The target was a bacterial DUF4364 domain-containing protein, modelled with this sequence: MHDPLTLYKLIVLYMLDRVDFPLTKSQIGDFILEKEYTNFLTLQQVIGELTDAGLITAQSIRNRTHLSITREGRETLSFFGNQINEGIKTDVNLFFKENEITLRNEVSILSDFYKSTSGEYEAHLIAKDKNINLIDITISVPTKETAGAICDNWQRKNQEIYQYLISQLFG

The starting design was a minibinder of 64 residues: SKEEFERALKLMKEIKAELDALIAANGEGGAGSPEAQEVKRELEAAMFIYIDDYFNPQLKKFLQ

Structure prediction before any mutation:
Amino acid sequence: MHDPLTLYKLIVLYMLDRVDFPLTKSQIGDFILEKEYTNFLTLQQVIGELTDAGLITAQSIRNRTHLSITREGRETLSFFGNQINEGIKTDVNLFFKENEITLRNEVSILSDFYKSTSGEYEAHLIAKDKNINLIDITISVPTKETAGAICDNWQRKNQEIYQYLISQLFG
Amino acid sequence: SKEEFERALKLMKEIKAELDALIAANGEGGAGSPEAQEVKRELEAAMFIYIDDYFNPQLKKFLQ
């Protein structure tokens, strides 16, 4: 394999295949740029061409682009994945071994707030499992400080809250 | 285009399935049979076309 663009496309497919949750452009970009495999503009071209070919999907969530590999992408990787240098595969595998929980939480446990047209603040809280929304709630509060605290606590309390809601509404 | 990618990928998958079936029908040594070797060459040709014609569009643009 002799074209660098082909290699970069395979690396992105390989990364997305190593995990069972989406990765953001930023998560992939931080790794690729830190390893100096390529530059930002080339990476954007790679992602765009993979999306256009139907080998990955892109979804905007909370102003971040979430990327997932498609079945066609996995099939392409099965034919050509051996063209990725073993050193690169080792780098990717070690990155996920060390960071998977953090990376998963960054795309699965989401919170943000904004000021509504009524003048109050709305906190949006989302928890996902296997790319399925388990809970998606909005809470209106009077102050920015309260909205921020709710979003911060969501990172620690989302599972407990989900379990509580299920126990109360199912039971 | 996405449709051209899908057709090329489908062709590679079909040839691979034929190769796997030939190997399975002839046991462990089936990969060395003349029939399996010919299908393997067809697969390699289809893989080459997939990379050169669809996965790496820069070469195609340059030659136009």
């Amino acid at each position: 394999m002799h074209d660098p663009l082909t290699l970069y496309k395979l690396i992105v497919l390989y990364m997305l295949d190593r995990v069972d949750f989406p990765l953001t452009k930023s998560q992939i970009g931080d790794f690729i740029l830190e390893k100096e495999y390529t530059n930002f503009l080339t990476l954007q071209q790679v992602i765009g061409e993979l999306t256009d070919a139907g080998l990955i999907t892109a979804q905007s969530i909370r102003n971040r682009t979430h990327l997932s590999i498609t079945r066609e992408g996995r099939e392409t990787l099965s034919f050509f994945g051996n063209q990725i240098n073993e050193g690169i595969k080792t780098d990717v595998n070690l990155f996920f071994k060390e960071n998977e929980i953090t990376l998963r939480n960054e795309v699965s446990i989401l919170s943000d707030f904004y000021k509504s047209t009524s003048g109050e603040y709305e906190a949006h809280l989302i928890a996902k499992d296997k790319n399925i929304n388990l809970i998606d709630i909005t809470i209106s509060v009077p102050t920015k400080e309260t909205a921020g605290a709710i979003c911060d606590n969501w990172q620690r309390k989302n599972q407990e809250i989900y379990q509580y809601l299920i126990s109360q509404l199912f039971g | 285009s996405k449709e051209e990618f899908e057709r090329a990928l489908k062709l590679m998958k079909e040839i691979k399935a034929e190769l796997d079936a030939l190997i399975a029908a002839n046991g462990e040594g089936g990969a060395g049979s003349p029939e399996a070797q010919e299908v393997k060459r067809e697969l390699e040709a289809a893989m080459f076309i997939y990379i050169d014609d669809y996965f790496n569009p820069q070469l195609k643009k340059f030659l136009q």

The site was mostly helical. It included the hydrophobic target residues L10, L55, F79 and F80, the polar T6 and T76, the basic K9, and the acidic D3, E72 and E75. The binder met it chiefly through helices 1 and 2. Each design below carried one change to the binder and was compared with the working design, the best up to that point. All structures and binding effects were computed rather than measured, and may be mistaken.

With L9→H, the binder was predicted to hold the target less firmly. L9, in helix 1, had rested against target E72, E75 and F79, whereas the variant could not be placed reliably. The more polar, rigid imidazole probably fitted the nonpolar parts of these side chains less well.

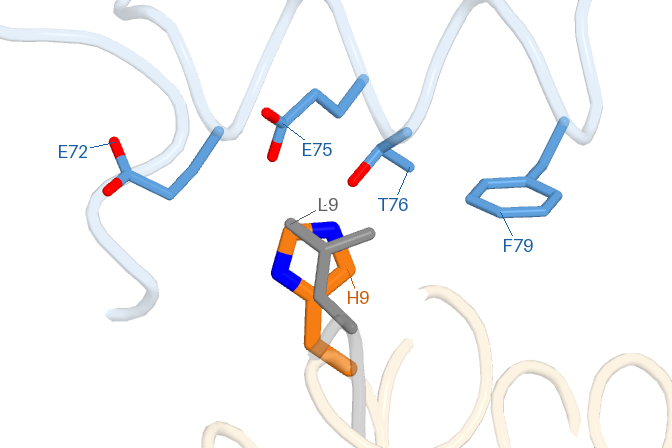
Binder change L9→H, with the old side chain in gray, the new one in orange, and target E72, E75, T76 and F79 in blue. Throughout, dashed lines are the polar contacts of just the one model drawn; the description keeps to bonds found in a majority of the models.

The M47→V variant showed reduced predicted binding. From helix 2, M47 had reached target F79 and F80; with valine, no dependable model of the complex emerged. A short, branched side chain may be unable to span the distance to these rings.

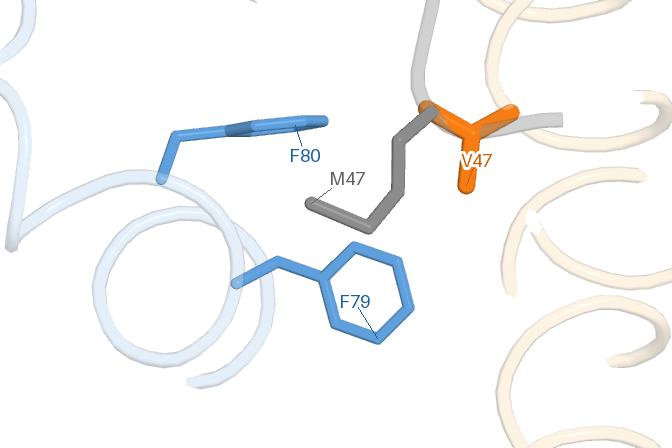
Binder change M47→V beside target F79 and F80.

As a variant of the working design, E6→K was a stronger predicted binder. E6, in helix 1, had placed a negative charge near target E72. Lysine packed against that glutamate instead, and binder F55 gained contact with target T76, although binder L9 lost contact with target F79. Relief of charge repulsion was the likely benefit, and the change was carried forward.

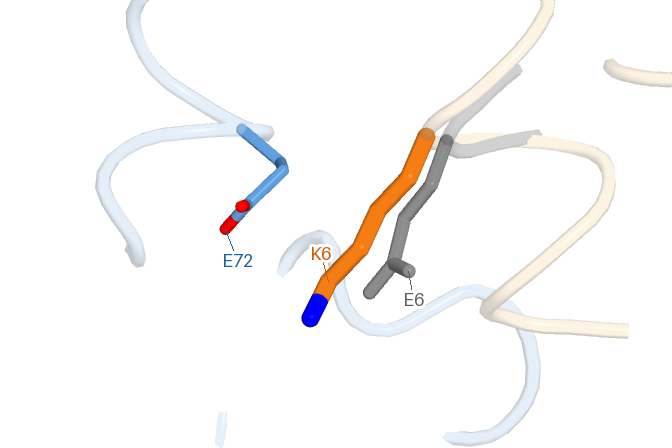
Binder change E6→K beside target E72.

The F55→W substitution reduced the computed affinity. F55, in helix 2, had sat among target T6, K9, L10, L13, L50, L55 and T76. Tryptophan kept the backbone hydrogen bond to target K9 but no longer touched L13 or L50, and binder F5 parted from target L55. The larger ring apparently could not settle as deeply into this pocket.

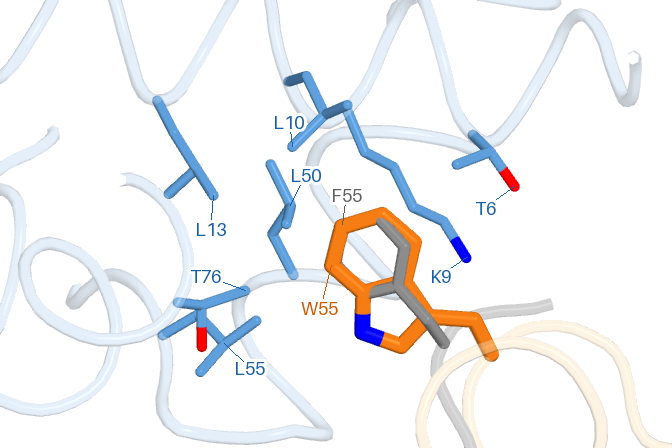
Binder change F55→W among target T6, K9, L10, L13, L50, L55 and T76.

Introducing F5→Q left the predicted affinity about the same, and the change was not kept. F5, in helix 1, had leaned on target A53 and L55. Glutamine instead formed a hydrogen bond to the A53 backbone, while binder K2 lost contact with target G54. The new bond may have roughly offset the lost packing.

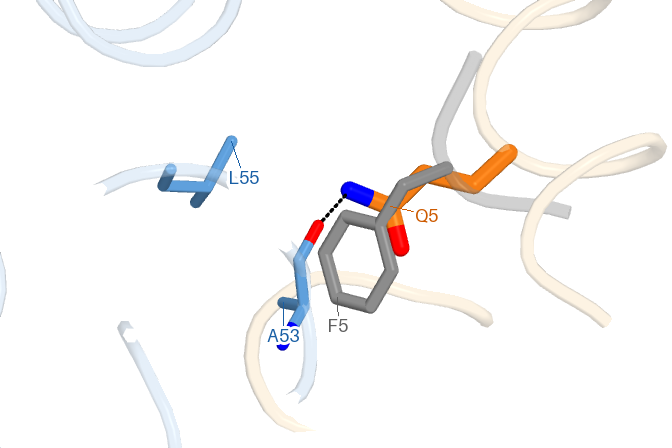
Binder change F5→Q beside target A53 and L55.

Owing to F62→K, the modelled complex strengthened, and this variant became the working design. Neither residue at this helix 3 position touched the target consistently, so the contacts did not explain the gain. Lysine may simply suit a solvent-facing position better than phenylalanine.

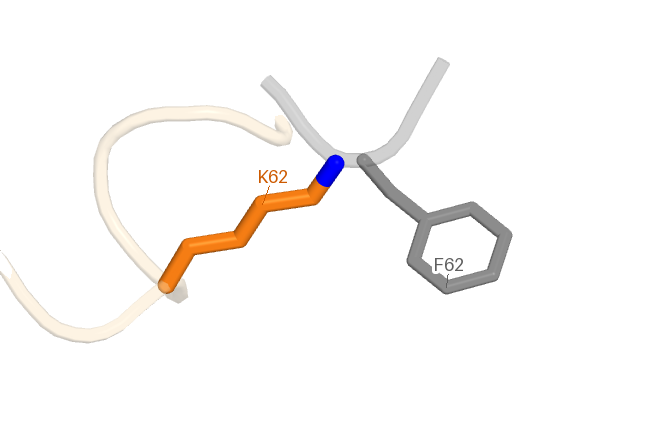
Binder change F62→K, with the old binder superimposed on the new pose and no target residue near enough to draw.

With F55→V, the binder was expected to hold the target far less firmly. The phenyl ring had reached target L10, L13 and L55, and without it the binding mode became uncertain. Valine was probably too short to fill the space among these leucines.

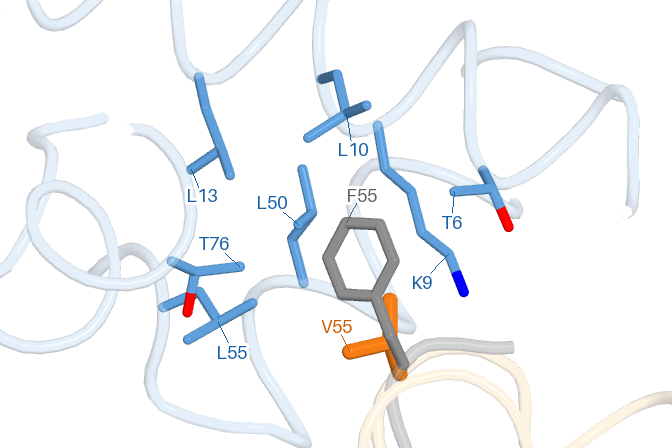
Binder change F55→V among target T6, K9, L10, L13, L50, L55 and T76.

The F55→L variant showed reduced binding in the model. Leucine retained packing on target T6 and K9 and the backbone hydrogen bond, but lost target L10, L13, L55 and T76. Binder N56 also lost a hydrogen bond to target T6. Hydrophobicity without the reach of the ring seemed insufficient.

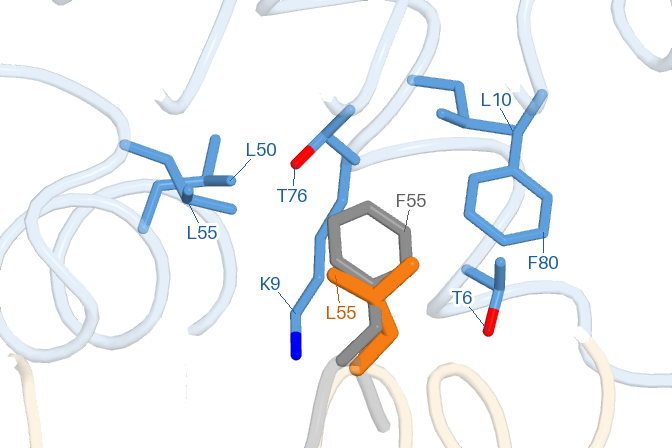
Binder change F55→L among target T6, K9, L10, L50, L55, T76 and F80.

Relative to the working design, P57→Q was predicted to be a far weaker binder. P57 had made no persistent target contact, yet the variant had no well-defined placement, so any effect was presumably indirect. Proline restricts the backbone, and at the start of helix 3 it may have helped position binder F55 and N56.

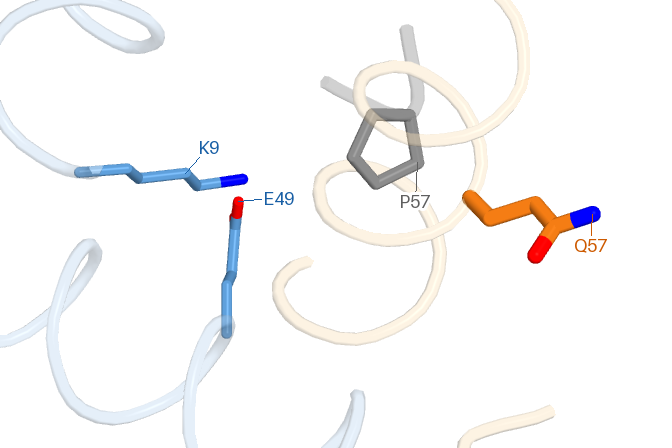
Binder change P57→Q, with the variant superimposed on the earlier design's pose, near target K9 and E49.

The Y50→I substitution sharply reduced the predicted affinity. Y50, in helix 2, had hydrogen-bonded to target T76 and packed against both T76 and F80. The variant could not be positioned with confidence, plausibly because isoleucine offers neither a hydroxyl nor a flat ring.

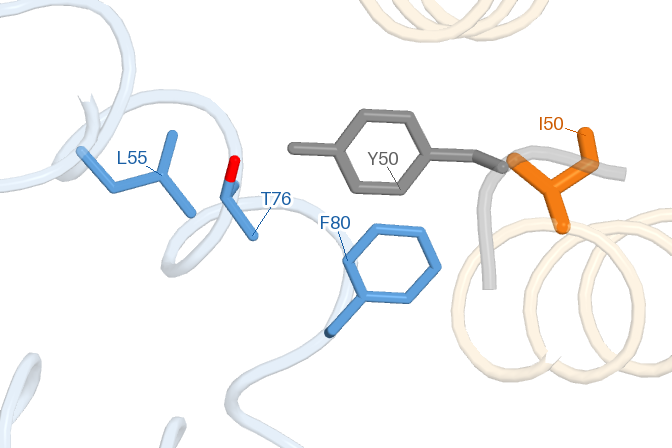
Binder change Y50→I beside target L55, T76 and F80.

Introducing Y50→F decreased the computed affinity. The ring still lay against target T76 and F80, but the hydrogen bond to T76 was gone. The loss was smaller than with isoleucine, suggesting that ring and hydroxyl each contributed.

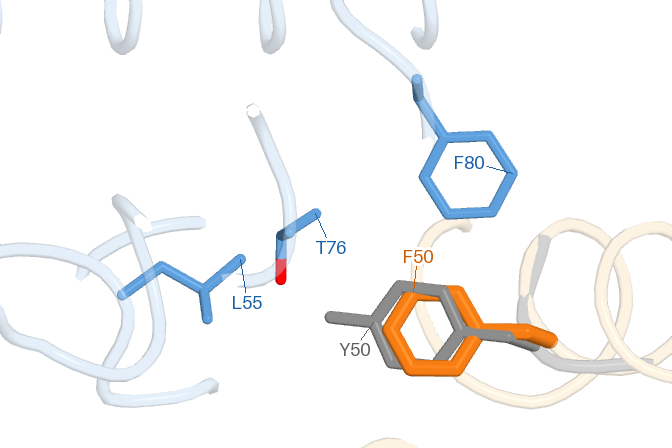
Binder change Y50→F beside target L55, T76 and F80.

Owing to I51→L, the complex was predicted to weaken. Both isomers touched target F80 from helix 2, although binder F5 lost contact with target L55 in the variant. The different branching may have shifted the fit, but the contacts gave no clear explanation.

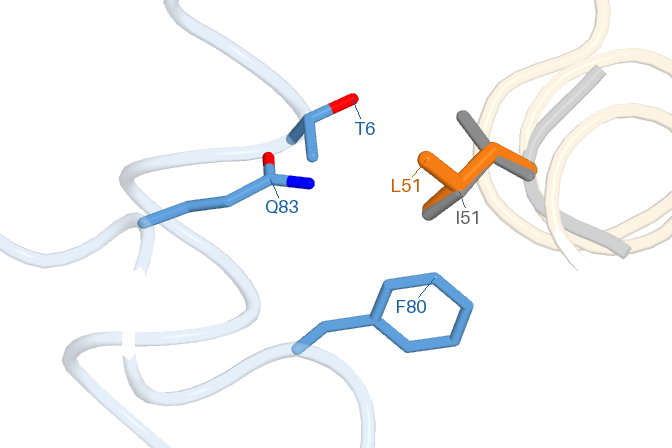
Binder change I51→L beside target T6, F80 and Q83.

With F55→I, the modelled binder held the target much less firmly. Phenylalanine had occupied the leucine-lined pocket, whereas isoleucine yielded no reliable arrangement. Like valine, it branches close to the backbone and probably could not follow the ring inward.

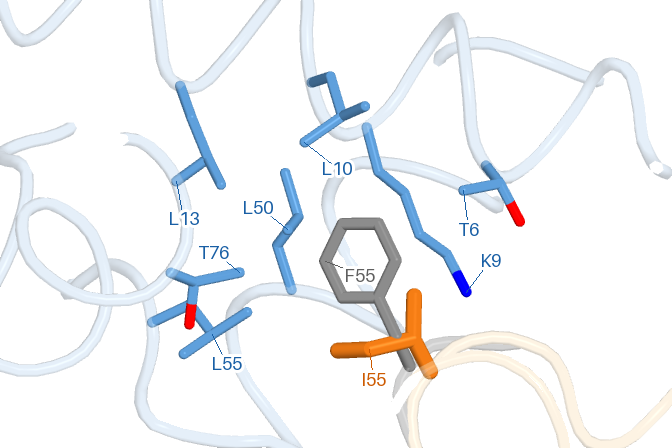
Binder change F55→I among target T6, K9, L10, L13, L50, L55 and T76.

The D52→V variant showed improved predicted binding and became the working design. Position 52, in helix 2, had no stable target contact before or after, but neighbouring I51 gained packing against target M1. Removing the charge may have helped this part of the helix settle against the target.

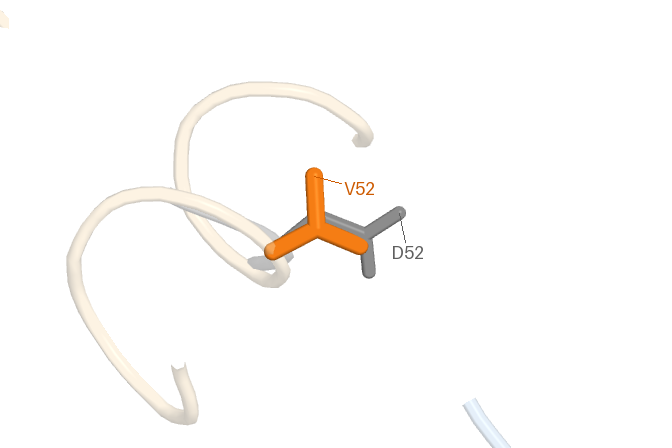
Binder change D52→V, with no target residue near enough to draw.

As a variant of the working design, K6→W was a weaker predicted binder. Tryptophan still touched target E72 and added a hydrogen bond to the target A53 backbone, while binder L9 regained target F79. These additions apparently did not compensate for losing the positive charge beside E72.

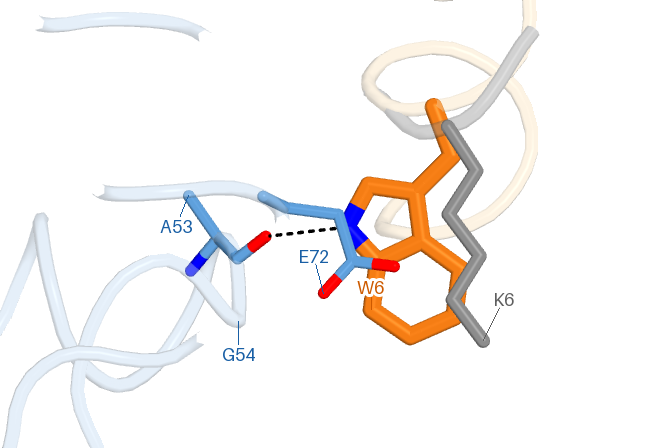
Binder change K6→W beside target A53, G54 and E72.

The F55→N substitution greatly reduced the expected affinity. In place of the ring's close fit against target L10, L13 and L55, the model offered no trustworthy binding mode. A small amide is costly to remove from water and was probably a poor match for these leucines.

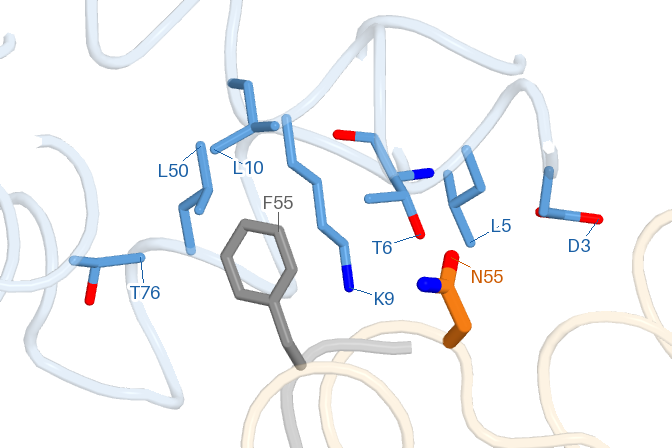
Binder change F55→N, with the variant superimposed on the earlier design's pose, near target D3, L5, T6, K9, L10, L50 and T76.

Introducing K2→Y caused a large decrease in predicted affinity. K2, early in helix 1, had lain against target G54. Tyrosine met target A53 instead, and binder K6 lost contact with target E72. The bulky ring may have displaced this end of the helix, and the lost charge may also have mattered.

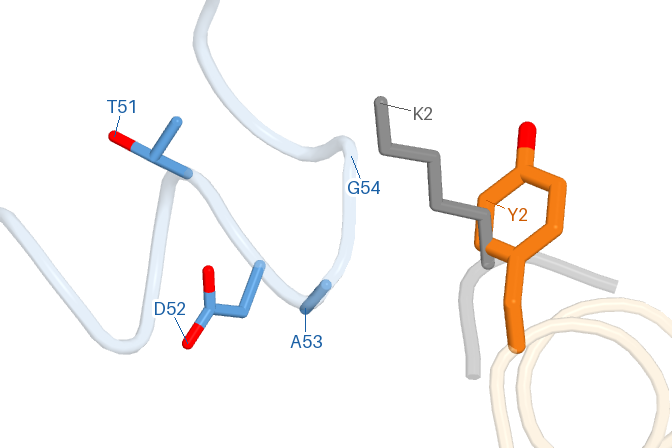
Binder change K2→Y beside target T51, D52, A53 and G54.

The best design overall carried E6→K/D52→V/F62→K and was predicted to bind far better than the start. Its sequence was: SKEEFKRALKLMKEIKAELDALIAANGEGGAGSPEAQEVKRELEAAMFIYIVDYFNPQLKKKLQ

Its interface was modelled with confidence. Binder K13 formed a salt bridge with target E75, and binder N56 hydrogen-bonded to target D3 and T6. From helix 3, L59 packed against target D3, and K62 formed a salt bridge with it that had not been evident when the lysine was introduced.

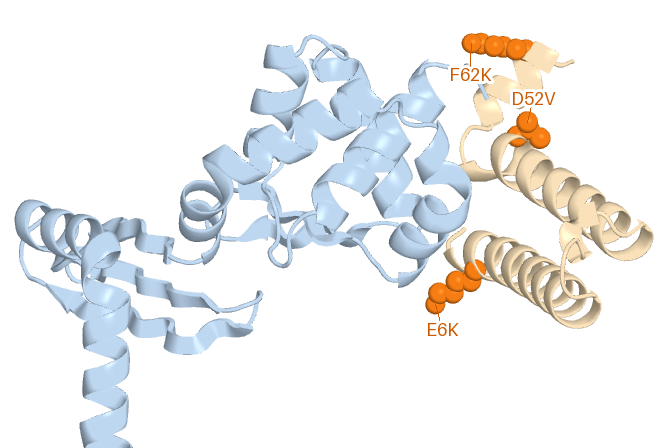
The whole final complex, with the target in pale blue, the binder in pale orange, and the side chains changed by E6→K/D52→V/F62→K as orange spheres.

Taken together, the predictions favored a binder with phenylalanine at position 55 for the target's leucine-lined pocket, and tyrosine at 50 to offer a ring to target F80 and a hydroxyl to target T76. Around these, they preferred the nonpolar binder residues L9, beside target E72 and E75, and M47 and I51, on the target's F79 and F80 patch. Lysine was favored at 6, next to target E72, and at 2 and 62, as were proline at 57 and valine at 52 despite their lack of steady contact. Position 5 accepted either phenylalanine or glutamine. The predictions argued against a negative charge facing target E72, the bulky aromatics tried at 2 and 6, shortening M47, replacing P57, and larger, aliphatic or polar substitutes for F55.